# Side-chain swaps in a minibinder against a hemerythrin-like protein

The target was a hemerythrin-like domain-containing protein from Synechococcus, and the starting design was a helical minibinder of 83 residues. All structures and outcomes here were computed rather than measured, and real binding may differ.

Target sequence: MPRAWEQKEALLEQQHNQLEQGLEDLIAGGSEPSHLPKMMHLIQKLKLHLRLEERWLSEAGCLCQGHRLSHQELLGSIEQQLPQCLNHGGLRLNLLMDVQQWFYQHRHGADAIAYARAKATQLVKQ

Starting design: MTTAEKLIKLFKRIMKEGSTEETDEELIRLLEELVDEPDATGEELERVINALIKTRMKVDIEIPAFKKIEKLLDKLMDKEKAQ

Computed backbone of the complex, before any changes:
């Protein structure tokens, strides 16, 4: 039996909290080279979160093209900047702060709208 | 046991014990097997895809292994979509 959107939303929001905490921790730790593996793991988790979000919003009929494109643009930007970050702690910190800002705006903008639509769509169909 | 059932069991093991080189190699092998399985159902693919994402969100996997797993995840999602 497919899970109600409310259960899926709760899991996605838990992932939002985890990613925001991870970003905060890495930014607070500064530009230490030993944090590069943690940054790489965080980026991987961000990719997975965005894929799961796209999957579940698409199943709900609530993933617009602009929302999908914003994910692709962020991930493309990270991919382009990442090679430079490997040897430059200042660039790593700047990238993390840019991702943090994007994630806050995205979570409280496009995600908030799409999640509300998915919840409303499920309630009407019941 | 089906390939999907073996994968679910492996995810439970990884969640309990963490990731090792051995479990990463077994995970890749089973994912490759599932990608190539002609009779895999949409239900089985959905279960594995969701479990893989949940496991990776909680358990770190070494970067080289995860890059290959990411490509296999893409193939599984494409396979599920074709259902």

The binder laid its third and fourth helices against a helical face of the target. Binder residues I53, R56 and F66 gathered around the target's L48, while M57 and the loop residue D60 met the target's K45. Farther along helix 4, D74 and E80 formed salt bridges with target R51 and R55, respectively.

Each variant was made from the best design so far, the incumbent, and compared with it. Swaps always name binder residues.

## 1. R56E

In helix 3, R56 rested against the target's L48. Swapping it for glutamate was predicted to be deleterious.

The binder shifted, with E56 forming a salt bridge to target K45 and a backbone hydrogen bond with Q18. Helix 3 found new packing elsewhere, but M57 lost its packing against target Q15 and K45. The new polar contacts probably did not repay what was given up there and at L48.

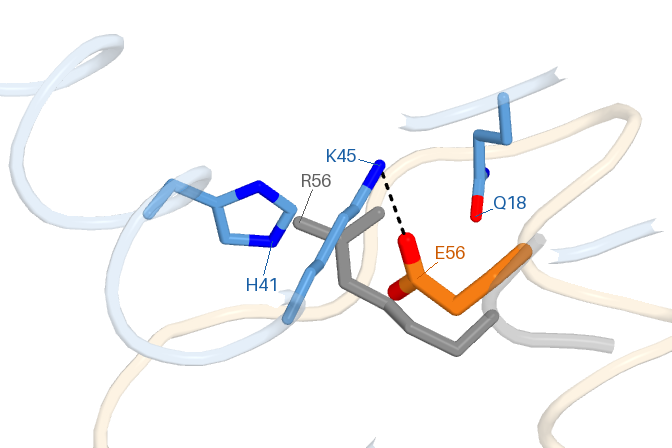
R56E near target Q18, H41 and K45, with the old binder laid onto the new pose, the old side chain gray, the new one orange and target residues blue. These views use one predicted model apiece and draw its polar contacts as dashes; the text follows the consensus of the predictions, so the two can differ.

## 2. I49V

I49, in helix 3, leaned on the target's R55. The calculation strongly disfavored trimming it to valine.

The variant could not be placed reliably on the target. Valine is only one carbon smaller, which suggests that the full reach of isoleucine mattered.

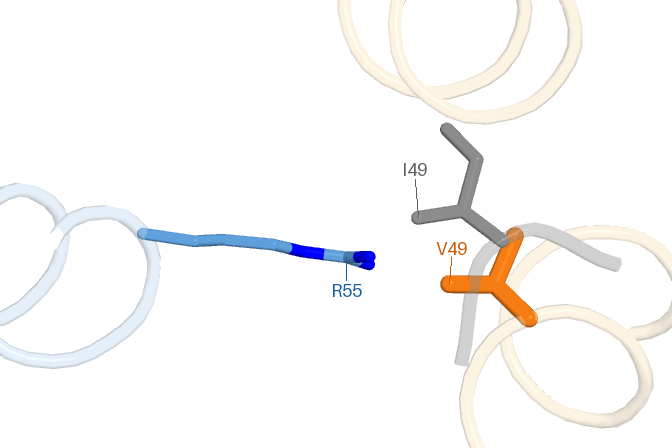
I49V beside target R55.

## 3. I49Y

The same isoleucine next to target R55 became tyrosine. This swap was expected to hurt badly.

No dependable binding arrangement emerged. With both a smaller and a larger residue faring poorly, the site seemed to call for something close to isoleucine's size and shape.

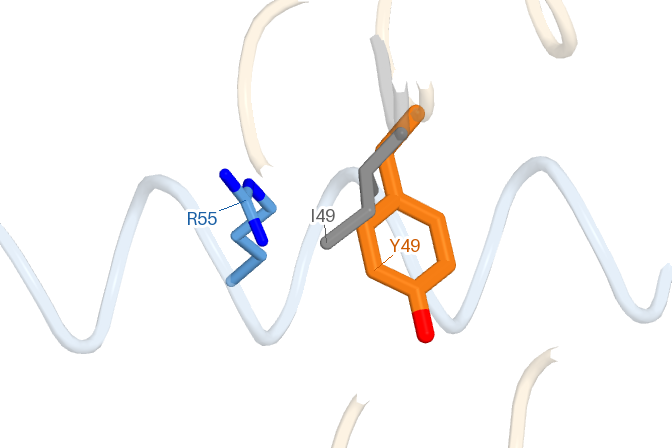
I49Y and target R55, with the variant laid onto the earlier design's pose.

## 4. D60E

The loop residue D60 touched target H41 and formed a salt bridge with K45. Lengthening it to glutamate was disfavored by the calculation.

E60 kept the same interactions, so the contacts did not explain the decline. One possibility is that a longer, more flexible side chain cost more to hold in place.

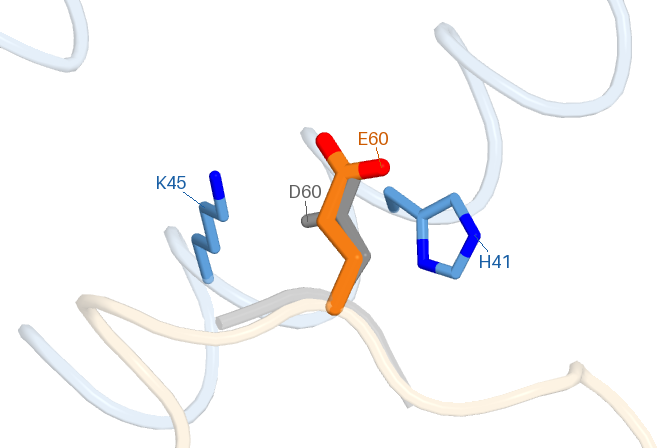
D60E with target H41 and K45.

## 5. M57S

M57, in helix 3, nestled against target Q15 and K45 and shared a backbone hydrogen bond with Q18. Serine here was predicted to be highly deleterious.

The binder's position became uncertain. A short, polar serine presumably left empty the space that methionine had filled.

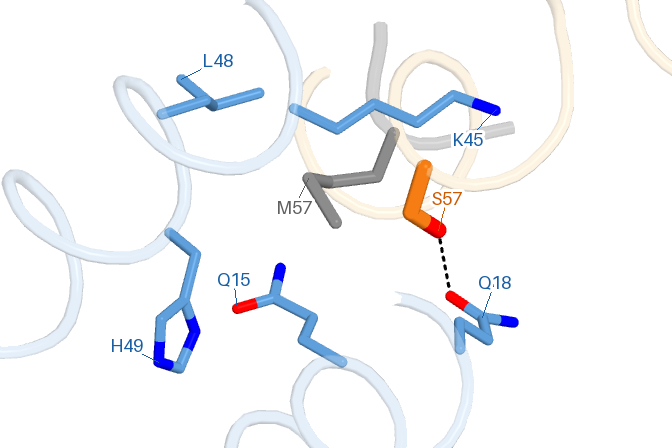
M57S among target Q15, Q18, K45, L48 and H49.

## 6. D60T

Threonine replaced the aspartate that lay against target H41 and paired with K45. The calculation heavily disfavored the variant.

There was no trustworthy model of the complex, but an uncharged threonine cannot form a salt bridge. Alongside the milder setback with glutamate, this suggested that negative charge mattered most here, and length second.

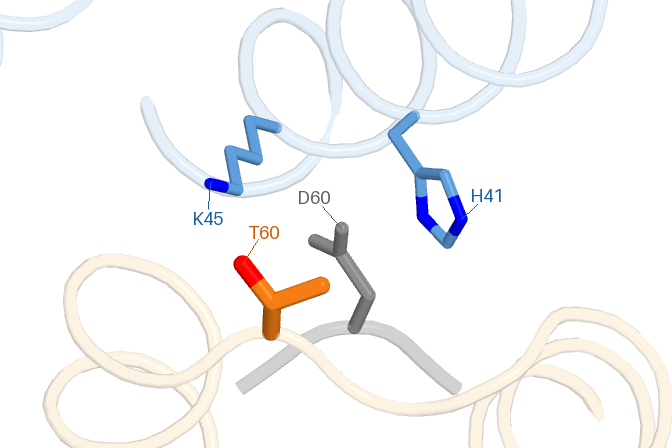
D60T near target H41 and K45.

## 7. F66I

On helix 4, the ring of F66 covered target Q44 and L48. Isoleucine in its place was expected to hurt severely.

The prediction failed to settle on a pose. Being hydrophobic was apparently not enough, perhaps because a branched side chain cannot span the same surface as a flat ring.

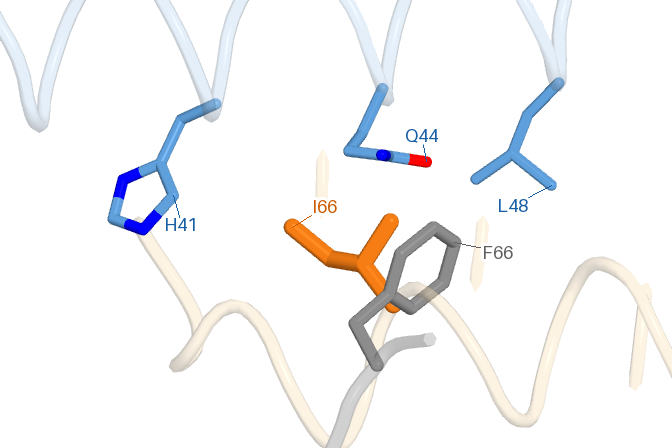
F66I with target H41, Q44 and L48.

## 8. K54Y

K54, in helix 3, held its positive charge near the target's likewise positive R3. A swap to tyrosine was predicted to be deleterious.

Y54 removed that like-charge pairing and lay against target L11, so the contacts offered no explanation. A change that looks sensible locally need not improve the whole design.

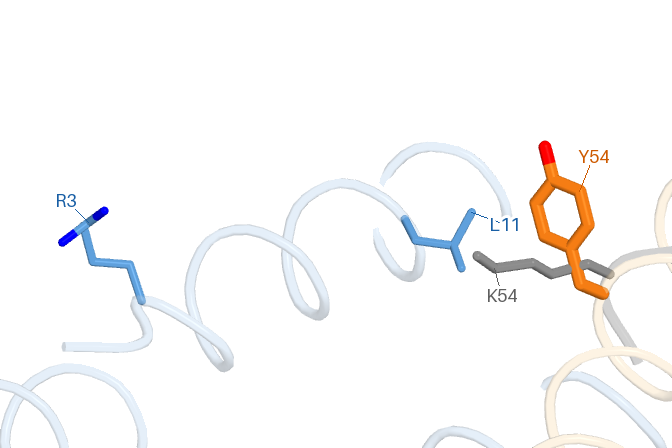
K54Y with target R3 and L11.

## 9. E70R

E70, in helix 4, only grazed target K47 and R51. Reversing its charge with arginine was strongly disfavored by the calculation.

The binder no longer had a well-defined placement. Repulsion from those positive target residues was a likely cause, since charges interact even without close packing.

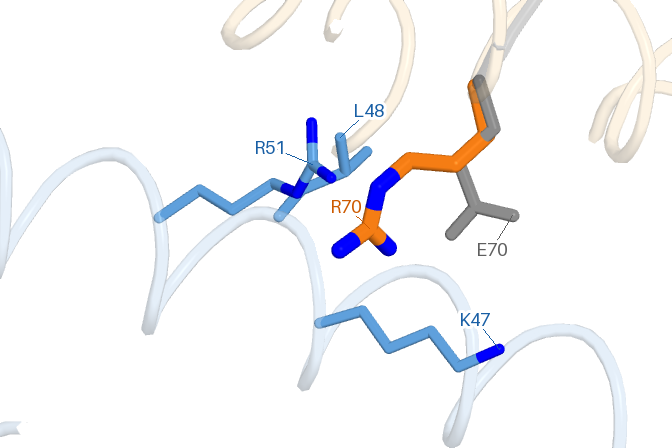
E70R near target K47, L48 and R51, with the variant laid onto the earlier design's pose.

## 10. M57R

Arginine took the place of the methionine that contacted target Q15, Q18 and K45. The predicted effect was severely deleterious.

No reliable pose was found. Arginine has the length that serine lacked, but it would bring positive charge next to target K45. Together, these swaps pointed to a need for a long, nonpolar side chain.

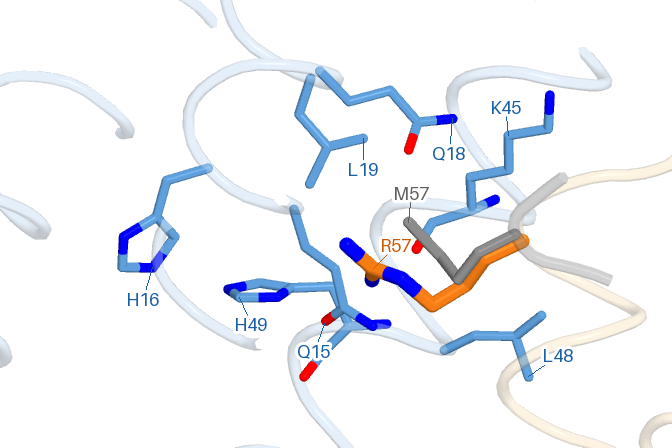
M57R among target Q15, H16, Q18, L19, K45, L48 and H49, with the variant laid onto the earlier design's pose.

## 11. E80A

Near the end of helix 4, E80 formed a salt bridge with target R55. Alanine here was predicted to be highly beneficial, and the variant replaced the starting design as the incumbent.

A80 made no lasting contact with the target, while the binder's E70 now lay against target L48. Releasing the salt bridge may have let helix 4 seat itself better, although the contacts alone hardly accounted for so large a gain.

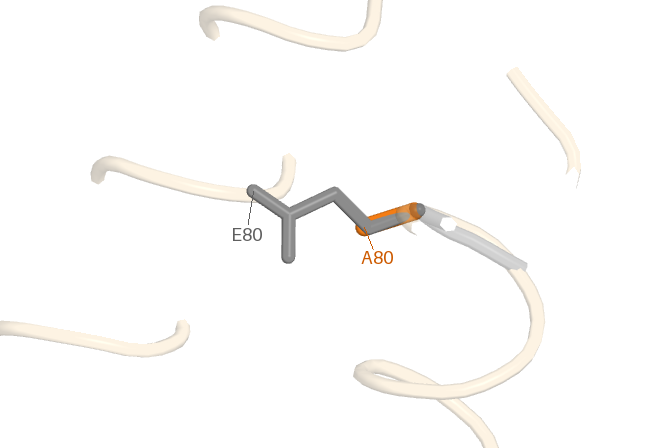
E80A, with the old binder laid onto the new pose and no target residue close enough to draw.

## 12. N50I

N50, in helix 3, had originally hydrogen-bonded to target R55, but in the new incumbent it merely brushed L11. Isoleucine was expected to help, and it was carried forward with E80A.

I50 settled against target L11. A nonpolar side chain probably suited that leucine better than a polar amide had.

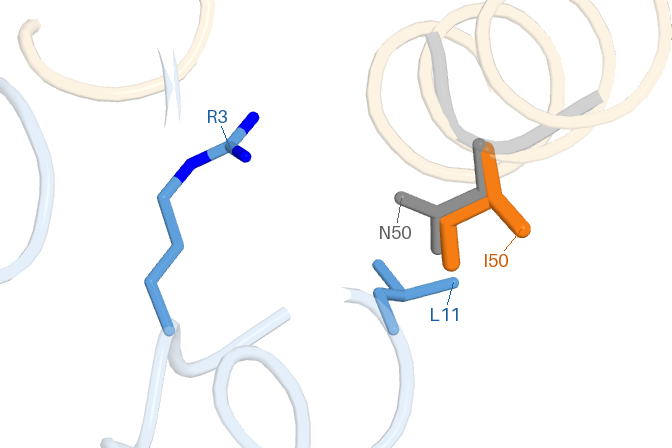
N50I beside target R3 and L11.

## 13. I63H

I63, in helix 4, had touched target M40 at the start but had no persistent target contact in the incumbent. The calculation sharply disfavored a swap to histidine.

H63 had no stable partner either, leaving the result unexplained by contacts. The more polar ring may have disturbed the binder's own packing near the loop.

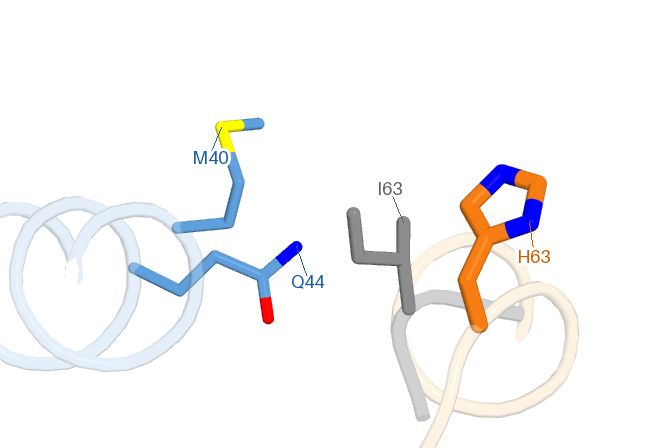
I63H near target M40 and Q44.

## 14. R56M

R56, still lying against target L48, was changed to methionine. The calculation favored this swap, which joined E80A and N50I in the incumbent.

M56 kept the contact with L48, and the binder's F66 regained its own, which had lapsed. Methionine resembles arginine's hydrocarbon stem without the charged tip. A preference for nonpolar surface here would also fit the earlier setback with glutamate.

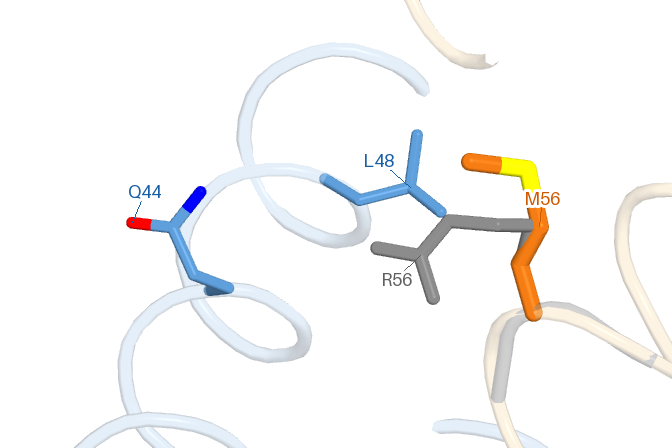
R56M with target Q44 and L48.

## 15. F66N

Asparagine replaced the phenylalanine that spanned target Q44 and L48. This was expected to hurt greatly.

N66 still touched Q44 and hydrogen-bonded to it, but no longer reached L48. The binder's E46 gained a salt bridge to target R55 and a hydrogen bond to W56, while nearing the negative E59. Meanwhile, binder I50, I53 and I63 lost their packing against target L11, W56 and Q44, respectively. As with isoleucine, losing the broad ring seemed costly, and the added polar contacts did not make up for it.

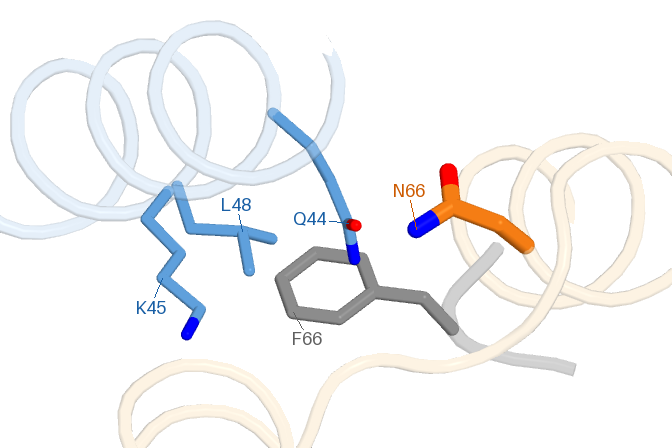
F66N with target Q44, K45 and L48.

## 16. I61M

The loop residue I61 made a backbone hydrogen bond to target H41. Methionine was predicted to be neutral, so the incumbent was kept.

M61 preserved that bond, plausibly because a backbone interaction depends little on the side chain. Target K45 gained a backbone hydrogen bond from binder V59 and packing from F66, without a clear benefit.

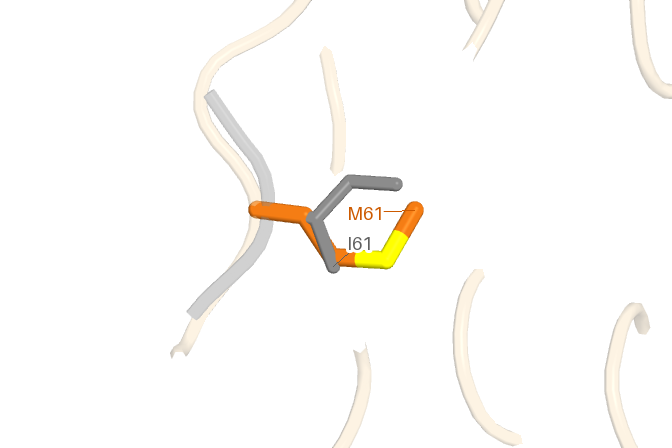
I61M, with no target residue close enough to draw.

## The final design and what the target wanted

The best design combined N50I+R56M+E80A. The calculation strongly favored it over the start, and its interface was predicted with confidence.

Final design: MTTAEKLIKLFKRIMKEGSTEETDEELIRLLEELVDEPDATGEELERVIIALIKTMMKVDIEIPAFKKIEKLLDKLMDKAKAQ

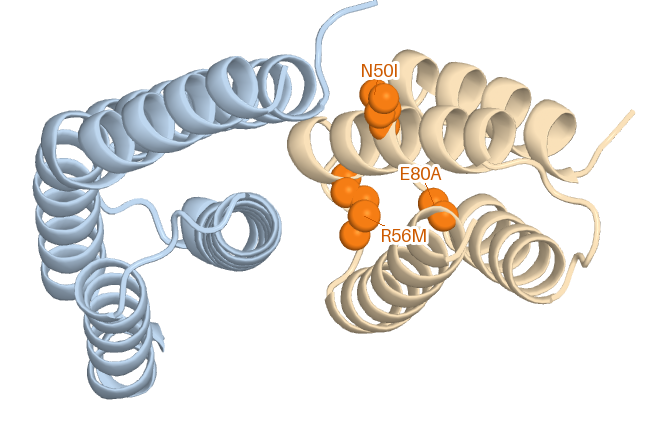
The final complex, with the target pale blue, the binder pale orange and the side chains changed by N50I+R56M+E80A as orange spheres.

The predictions favored a nonpolar center with closely fitted side chains. On helix 3, I50 met target Q7 and L11, I53 met L52 and W56, and M56 met L48, while M57 reached Q15, L19 and K45. On helix 4, F66 covered target Q44 and L48, and I63 touched M40 and Q44. Among the residues tried, the preferred choices were isoleucine at 49, 50 and 63, long uncharged methionine at 56 and 57, and an aromatic ring at 66.

Around that center, the predictions mostly favored acidic residues facing the target's positive charges. Binder D60 paired with target K38 and K45, E70 and D74 with R51, and D78 with R55. Binder M77 added packing against target L52 and R55, and K81 paired with target E59. Position 61 bonded through its backbone and tolerated methionine.

The changes to avoid, according to the calculation, were resizing I49, placing tyrosine at 54, putting charge at 56 or 57, shrinking M57 or F66, lengthening or neutralizing D60, placing histidine at 63, and making position 70 positive. Nor was every salt bridge worth keeping: the largest predicted gain came from giving one up for a small, neutral alanine at position 80.